# An antibody Fv against a Caballeronia histidine kinase

The target, from a Caballeronia PAS/PAC sensor hybrid histidine kinase: MVRVLVVDDEPAIADSLSIILKDAGYEVASAADGRSALAMATEWRPDIILSDLTMPRMGGEELLRRLKRTHALAHVPMIAMSALAPRAGLGFAGFLQKPFSILAMLKLIKKTAS

The starting Fv: VH: QVQLQESGPGLVKPSETLSLTCTVSGGSIYYHPLSWVRQPPGKGLEWIGYIFGSTLTDYNPSLKSRLTISVDMSKSQFSLTLSSATAADTAVYYCARDTEDIPPSVFAYWGQGTLVTVSS VL: DIVMTQSPLSLPVTPGEPASISCRSSQSLLDDFGDNLLAWYLQKPGQSPQLLIYLASNRASGVPDRFSGSGSGTDFTLKISRVEAEDVGVYYCMQNFQESPTFGQGTRLEIK

In silico complex, binder last:
Amino acid sequence: MVRVLVVDDEPAIADSLSIILKDAGYEVASAADGRSALAMATEWRPDIILSDLTMPRMGGEELLRRLKRTHALAHVPMIAMSALAPRAGLGFAGFLQKPFSILAMLKLIKKTAS
Amino acid sequence: QVQLQESGPGLVKPSETLSLTCTVSGGSIYYHPLSWVRQPPGKGLEWIGYIFGSTLTDYNPSLKSRLTISVDMSKSQFSLTLSSATAADTAVYYCARDTEDIPPSVFAYWGQGTLVTVSS
Amino acid sequence: DIVMTQSPLSLPVTPGEPASISCRSSQSLLDDFGDNLLAWYLQKPGQSPQLLIYLASNRASGVPDRFSGSGSGTDFTLKISRVEAEDVGVYYCMQNFQESPTFGQGTRLEIK
């Protein structure tokens, strides 16, 4: 079962995405910021990270940087959720422009997991 | 405010195991990499290794074969063991933690350091 | 491992004069995010190291503005615009480009 870590500082968004992804057959965990996400990833070992870019303390770009520098996590693809596209060349596996449809999200996650 | 304090025996015999504990107060022991750094008397700083999220470790390659870093979440402590100690392991040992803020891992918090002498 | 080389290793300074310390890395510290992953520490006599500069040029909280860092890629400089007596100690650069950080040999700043 593919493991998706959802990272968003808005609990209502994280909960909604988690329900949708569980219904789609994914195993799901959530974190409220990049710091918590990074720590959880060291133990739970997600297959994919779906993360908001704008979060307090540690945003999605810094989370990506730290993932790529952590040997056990450097292979984990990270999909960005944001109103604006991330800077080119940073190594996000994909991008969901807000507002995005559930279908677009599920399609991108399925593509990234394959 | 985050505070770190090293503790352990100041004297270790050659071939025995060097063991130290760092107690962390006023901050997270789980959400940040927790590092050991050492400094031989009169010499520079050498990073030893870290533990992160209670299970993920990374070690200085020169020490890796003798080194274990572990955490006890219930005591808010993380520990260092270095087996087969030699005189080259004589140093002040510091525990350190990275910053609360965004920048890539740098050591913003340091313990006061504890001298460990490896001598017969 | 990335080798960090500092110069000078000993730096006698008259109070009120500027000081400059160089740090060179064996490979570029510029990451894909456009940041130079280089930090500077000061170890005052009998004390633990304290963070001065991160990301090559950003002063840590509480660090006086007489300290400034610059450089990119492989060549970095720490400057003190006017040395004060409290600035004595050993200065270390550190790369955190790799998961395994490494330090320079240190520069001992002394009042002459």

The target site spans two helical stretches, Arg35 to Glu43 and Glu61 to Arg69, with nearby loop residues including Arg57, Thr70 and His71. Numbering is sequential along each chain; binder residues are marked VH or VL, and unmarked residues are the target's. All structures and effects on binding are computational judgments from modelled interfaces, not measurements. Each trial modifies the incumbent, the best design so far.

## VH and the Arg35–Glu43 helix

What happens to binding when the Fv carries VH F52L+D98Y+T99E?

It probably deteriorates. VH Phe52 rests against Leu38, Ala39 and Thr42, but leucine misses Ala39. Tyrosine gives up the salt bridge from VH Asp98 to Arg66, and VH Glu99 finds no lasting partner. Both lost packing and lost charge pairing may contribute.

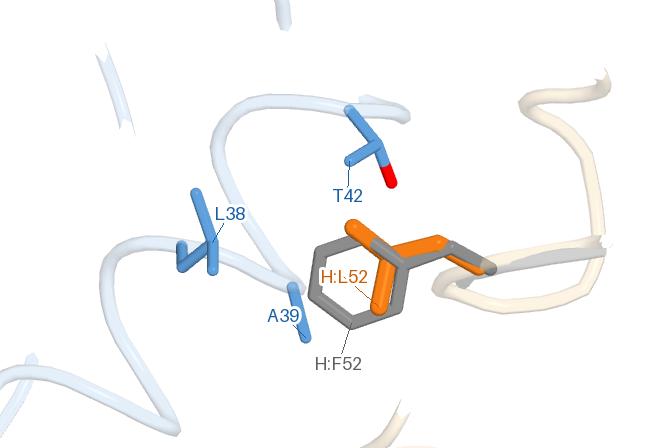
VH F52L beside Leu38, Ala39 and Thr42, with the old side chain gray, the new one orange and target residues blue. The close-ups each come from a single predicted structure, whose polar contacts are dashed; the text counts only contacts that most of the models share.

How does VH Y30N+G53N compare with the incumbent in affinity?

It is predicted to fall far short. VH Tyr30 lies against Ala39 and hydrogen-bonds to Glu43, while VH Gly53 grazes Thr42 and Glu43. The variant cannot be placed reliably, so losing the ring and crowding the glycine's position are only possible explanations.

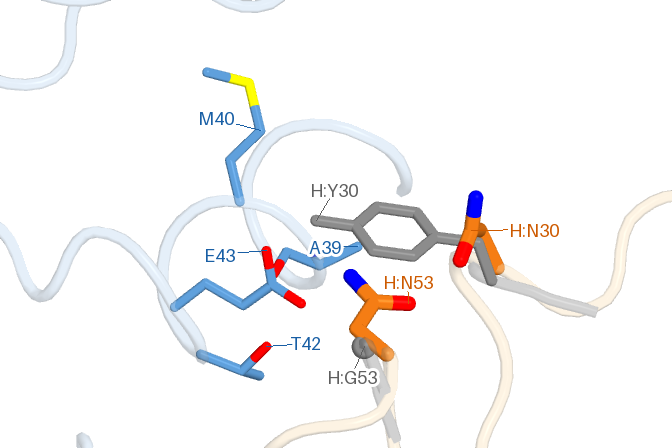
VH Y30N+G53N laid onto the earlier design's pose, near Ala39, Thr42 and Glu43.

Does VH Y30W+G53D+L56I improve binding, or is it a liability?

It is a major predicted liability, with no dependable binding geometry. Aspartate could bring negative charge close to Glu43, although the larger ring at VH 30 or altered branching at VH Leu56, which contacts Thr42, could also matter.

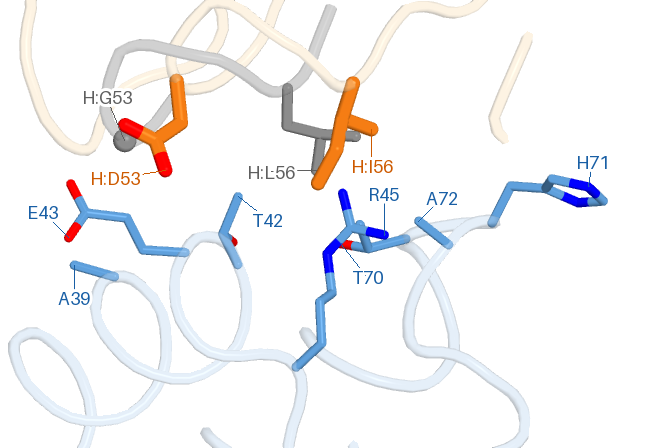
VH L56I and G53D near Thr42, Glu43 and His71.

## Contacts across both chains

What becomes of binding with VH Y31L + VL F33S?

It probably deteriorates sharply, and the variant's position is uncertain. VH Tyr31 covers Arg35, Ser36 and Ala39; VL Phe33 nestles among Glu61, Leu64, Arg65 and Leu90. Small, polar serine seems ill suited to replace that broad packing, but both rings go together.

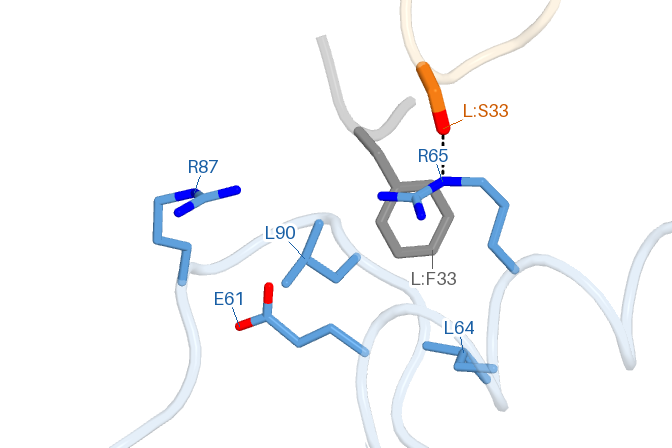
VL F33S among Glu61, Leu64, Arg65, Arg87 and Leu90.

Where does VH G53Q+P103M stand against the incumbent?

Its predicted affinity is far lower, and no convincing complex emerges. VH Pro103 only brushes Glu62, so lost contacts explain little. Glycine permits unusual backbone angles and proline restricts them, so either substitution might reshape its loop.

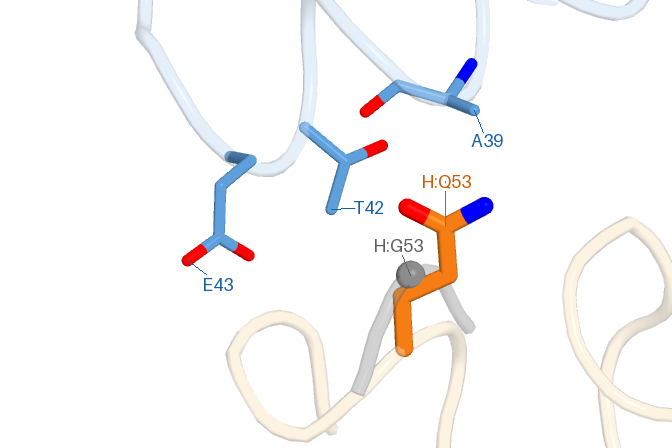
VH G53Q beside Ala39, Thr42 and Glu43.

Is VH Y30F+T57V+I102Y a help or a hindrance?

Neither: predicted binding is about the same. VH Phe30 keeps the packing on Ala39 and Glu43 without the hydrogen bond, and VH 57 still just brushes His71. VH 102 trades packing on Arg57, Met58 and Glu62 for a backbone hydrogen bond to Arg66, while VH Glu100 gains contact with Arg35 and Arg57. The VH Tyr30 hydroxyl looks dispensable, unless these gains mask its loss. The incumbent stays.

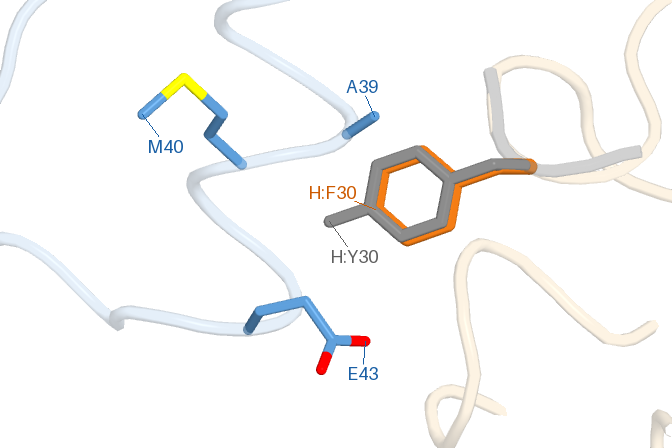
VH Y30F beside Ala39, Met40 and Glu43.

What happens to binding with VH L56V+D58L + VL E99Q?

It probably drops steeply. In the incumbent, VH Asp58 touches His71 and VL Glu99 hydrogen-bonds to it. Removing both acids may weaken this edge, and valine may not reach Thr42, but the modelled complex is too uncertain to tell.

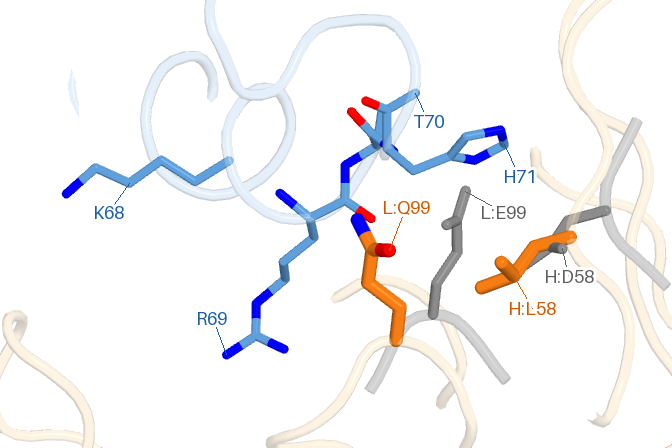
VL E99Q and VH D58L near Arg69, Thr70 and His71.

## CDR-H1, CDR-H3 and their neighbours

How does VH Y31E+H32Y+P104A compare with the incumbent?

It outperforms it in predicted affinity and becomes the new incumbent. VH Glu31 preserves the packing on Arg35, Ser36 and Ala39 and adds a salt bridge to Arg57. VH Tyr32 still leans on Arg35, without histidine's hydrogen bond. VH Ala104 makes a backbone hydrogen bond to Glu62, plausibly because it has the amide hydrogen that proline lacks. VH Tyr30 shifts its hydrogen bond from Glu43 to the Ala39 backbone. The credit belongs to the set.

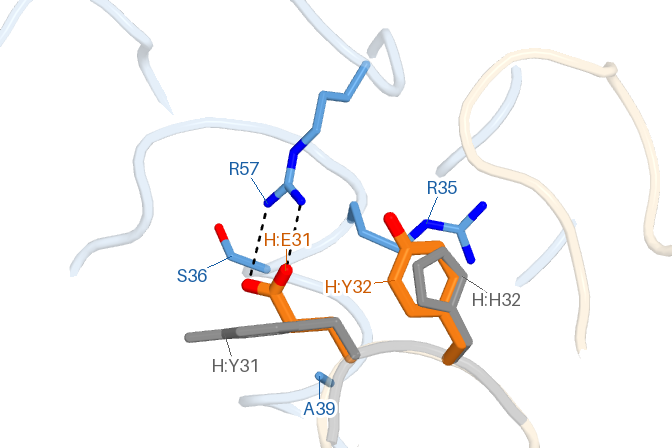
VH Y31E+H32Y near Arg35, Ser36, Ala39 and Arg57.

Does VH Y32W+P103S strengthen binding or weaken it?

It is predicted to weaken it greatly, leaving no trustworthy pose. Tryptophan may be too bulky where VH Tyr32 meets Arg35, or serine may loosen a loop that VH Pro103 holds in shape.

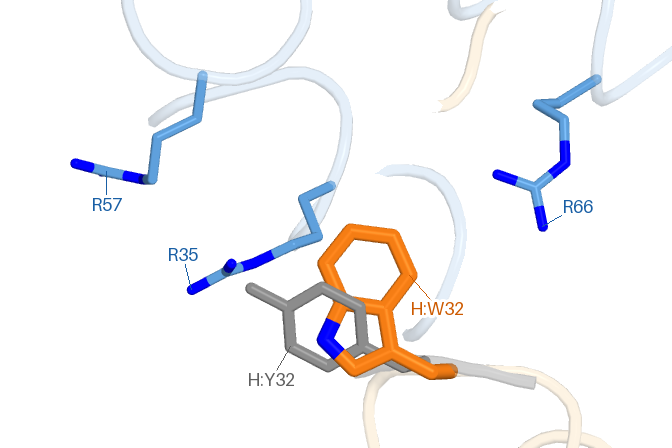
VH Y32W near Arg35, Arg57 and Arg66.

What does VH Y30W+P103Y do to binding?

Binding probably deteriorates severely, again without a reliable placement. Tryptophan could disturb the fit of VH Tyr30 against Ala39 and Glu43, or CDR-H3 could need its proline. Both positions have featured in earlier large losses, never alone.

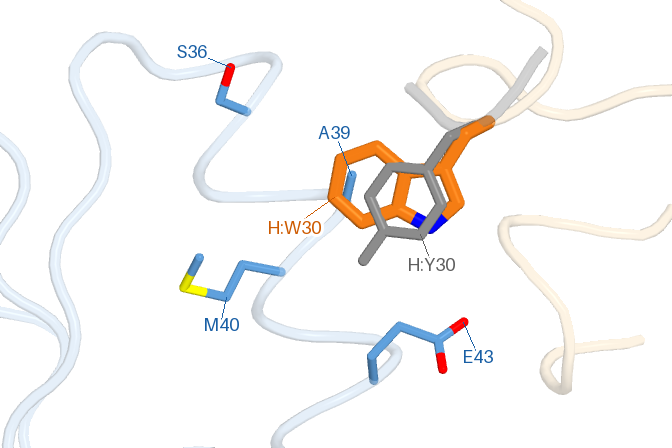
VH Y30W near Ser36, Ala39, Met40 and Glu43.

How does VH F52L+A104P fare against the incumbent?

It falls short in predicted affinity. VH Leu52 again misses Ala39, restoring proline removes the backbone hydrogen bond to Glu62, and VH Tyr30 switches back to bonding with Glu43. This fits a preference for phenylalanine and alanine without separating their effects.

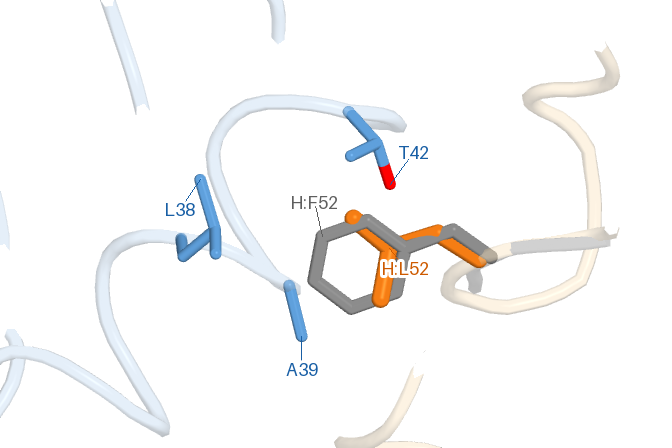
VH F52L beside Leu38, Ala39 and Thr42.

Is VH D98E + VL F97L an asset or a liability?

It is a predicted asset, and both substitutions carry forward. The contacts do not explain why: VH 98 forms salt bridges with Arg35 and Arg66 before and after, and VL 97 still only skims Arg69. Glutamate's longer reach may ease the charge pairing.

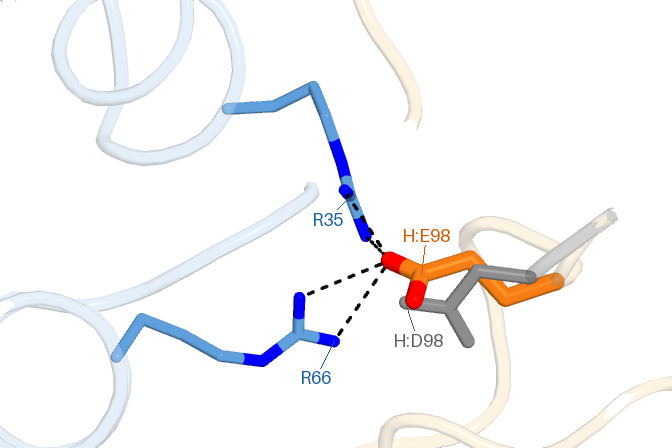
VH D98E with Arg35 and Arg66.

## From Arg35 to the His71 loop

What happens to binding when the Fv carries VH E31Y+F52H?

It probably deteriorates greatly. VH Tyr31 retains packing but forfeits the Arg57 salt bridge and a hydrogen bond to Ser36. VH His52 loses Ala39, and VH Ser54 loses its backbone bond to Glu43. New backbone hydrogen bonds linking VH His52 and VH Thr55 to Thr42 apparently cannot compensate.

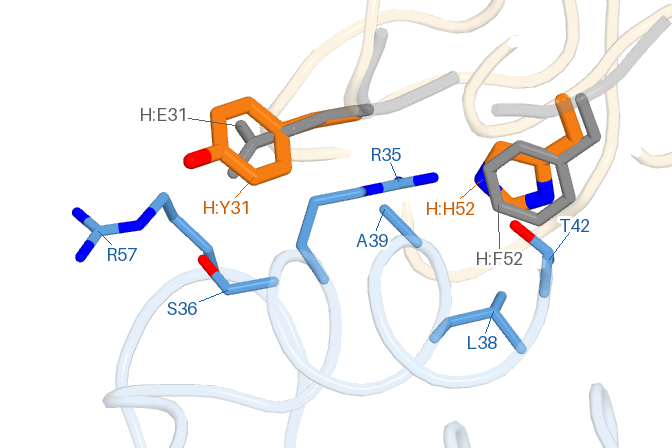
VH E31Y+F52H near Arg35, Ala39, Thr42 and Arg57.

How does VH I102L + VL N96S compare with the incumbent?

It matches it closely in predicted affinity and is not kept. VH Ile102 has no persistent contact by now, and leucine merely grazes Arg66. VL Ser96 preserves the hydrogen bond to Arg69, which involves backbone and so may depend little on this side chain.

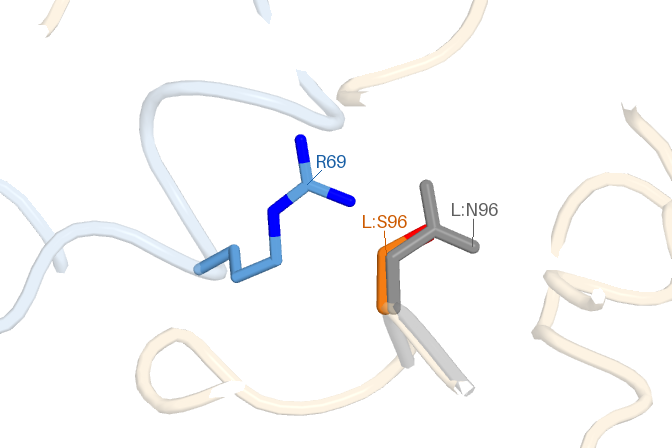
VL N96S beside Arg69.

Does VH S54K+D58S + VL E99V help binding or harm it?

It does considerable predicted harm. VH Lys54 keeps the backbone bond to Glu43 but replaces serine's other hydrogen bond with packing, forming no salt bridge despite the opposite charges. VH Ser58 loses a faint touch on His71. Nonpolar VL Val99 abandons the packing on Thr70 and His71 and the hydrogen bonds to His71. Bonds from VH Glu31 to Ser36 and VL Gln98 to Arg69 also vanish, suggesting a wider disturbance.

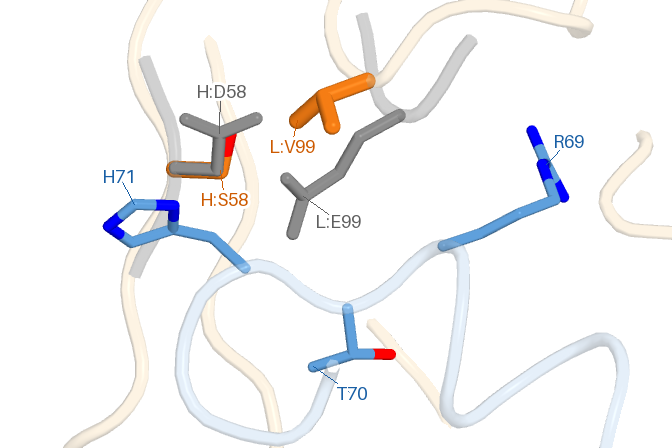
VL E99V and VH D58S near Arg69, Thr70 and His71.

What becomes of binding with VH P33Y+T99G?

It probably improves, and the variant becomes the incumbent. VH Pro33 only skims Arg35, whereas tyrosine reaches Thr70 with a hydrogen bond. VH 99 remains marginal, though glycine may give the ring room. VH Glu31 and VH Glu100 gain backbone hydrogen bonds to Arg35. These gains seem to outweigh VH Tyr30 losing its packing on Glu43, and VH Glu31 losing Ala39 and trading its Ser36 hydrogen bond for packing.

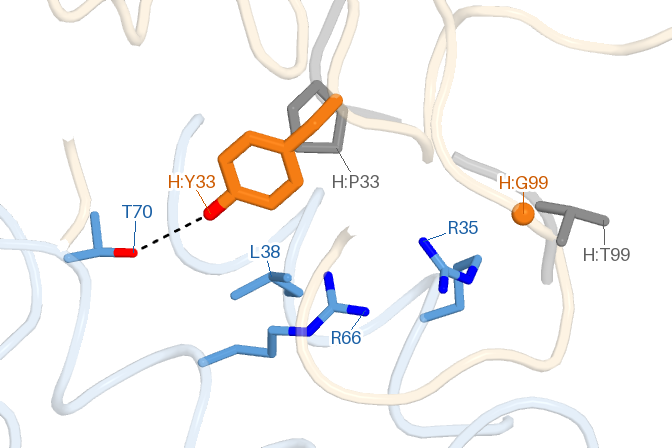
VH P33Y+T99G near Arg35, Leu38, Arg66 and Thr70.

## The whole interface

The best design carries VH Y31E+H32Y+P33Y+D98E+T99G+P104A + VL F97L. Its interface is confidently modelled, and its predicted binding is far better than that of the starting Fv.

Its sequence: VH: QVQLQESGPGLVKPSETLSLTCTVSGGSIYEYYLSWVRQPPGKGLEWIGYIFGSTLTDYNPSLKSRLTISVDMSKSQFSLTLSSATAADTAVYYCAREGEDIPASVFAYWGQGTLVTVSS VL: DIVMTQSPLSLPVTPGEPASISCRSSQSLLDDFGDNLLAWYLQKPGQSPQLLIYLASNRASGVPDRFSGSGSGTDFTLKISRVEAEDVGVYYCMQNLQESPTFGQGTRLEIK

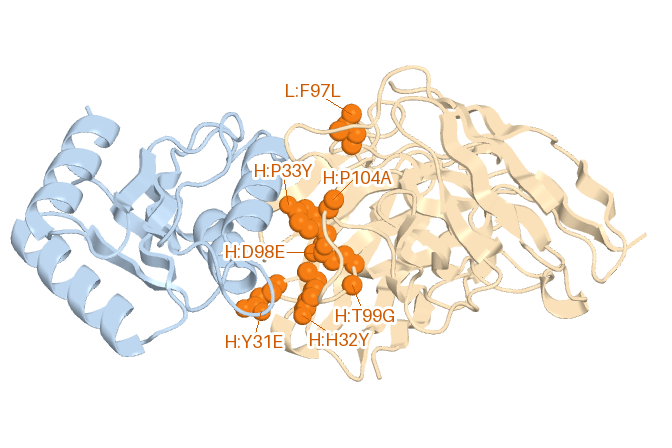
The final complex, with the target pale blue, the binder pale orange and side chains that differ from the start as orange spheres.

The predictions favor acids facing the target's basic residues: VH Glu31 at Arg57 and VH Glu98 at Arg35 and Arg66. The untested VL Asp31 and Asp35 at Arg65, and VL Asp32 at Lys68, follow the same pattern. Aromatic rings supply packing, with VH Tyr30 on Ala39, VH Tyr32 on Arg35, VH Phe52 across Leu38, Ala39 and Thr42, and VL Phe33 around Leu64 and Leu90. Hydrogen bonds come from VH Tyr33 to Thr70, VH Ser54 to Glu43, and VH Ala104, through backbone, to Glu62 and Arg69.

Because substitutions always came in groups, the cautions are inferences. The predictions favor keeping VH Gly53, VH Pro103, VH Leu56 and the acids at VH 58 and VL 99, although VL Glu99 ends up only resting on Thr70. They argue against tryptophan at VH 30 or 32, proline at VH 104, an uncharged tyrosine at VH 31 or 98, and smaller replacements for VH Phe52 or VL Phe33.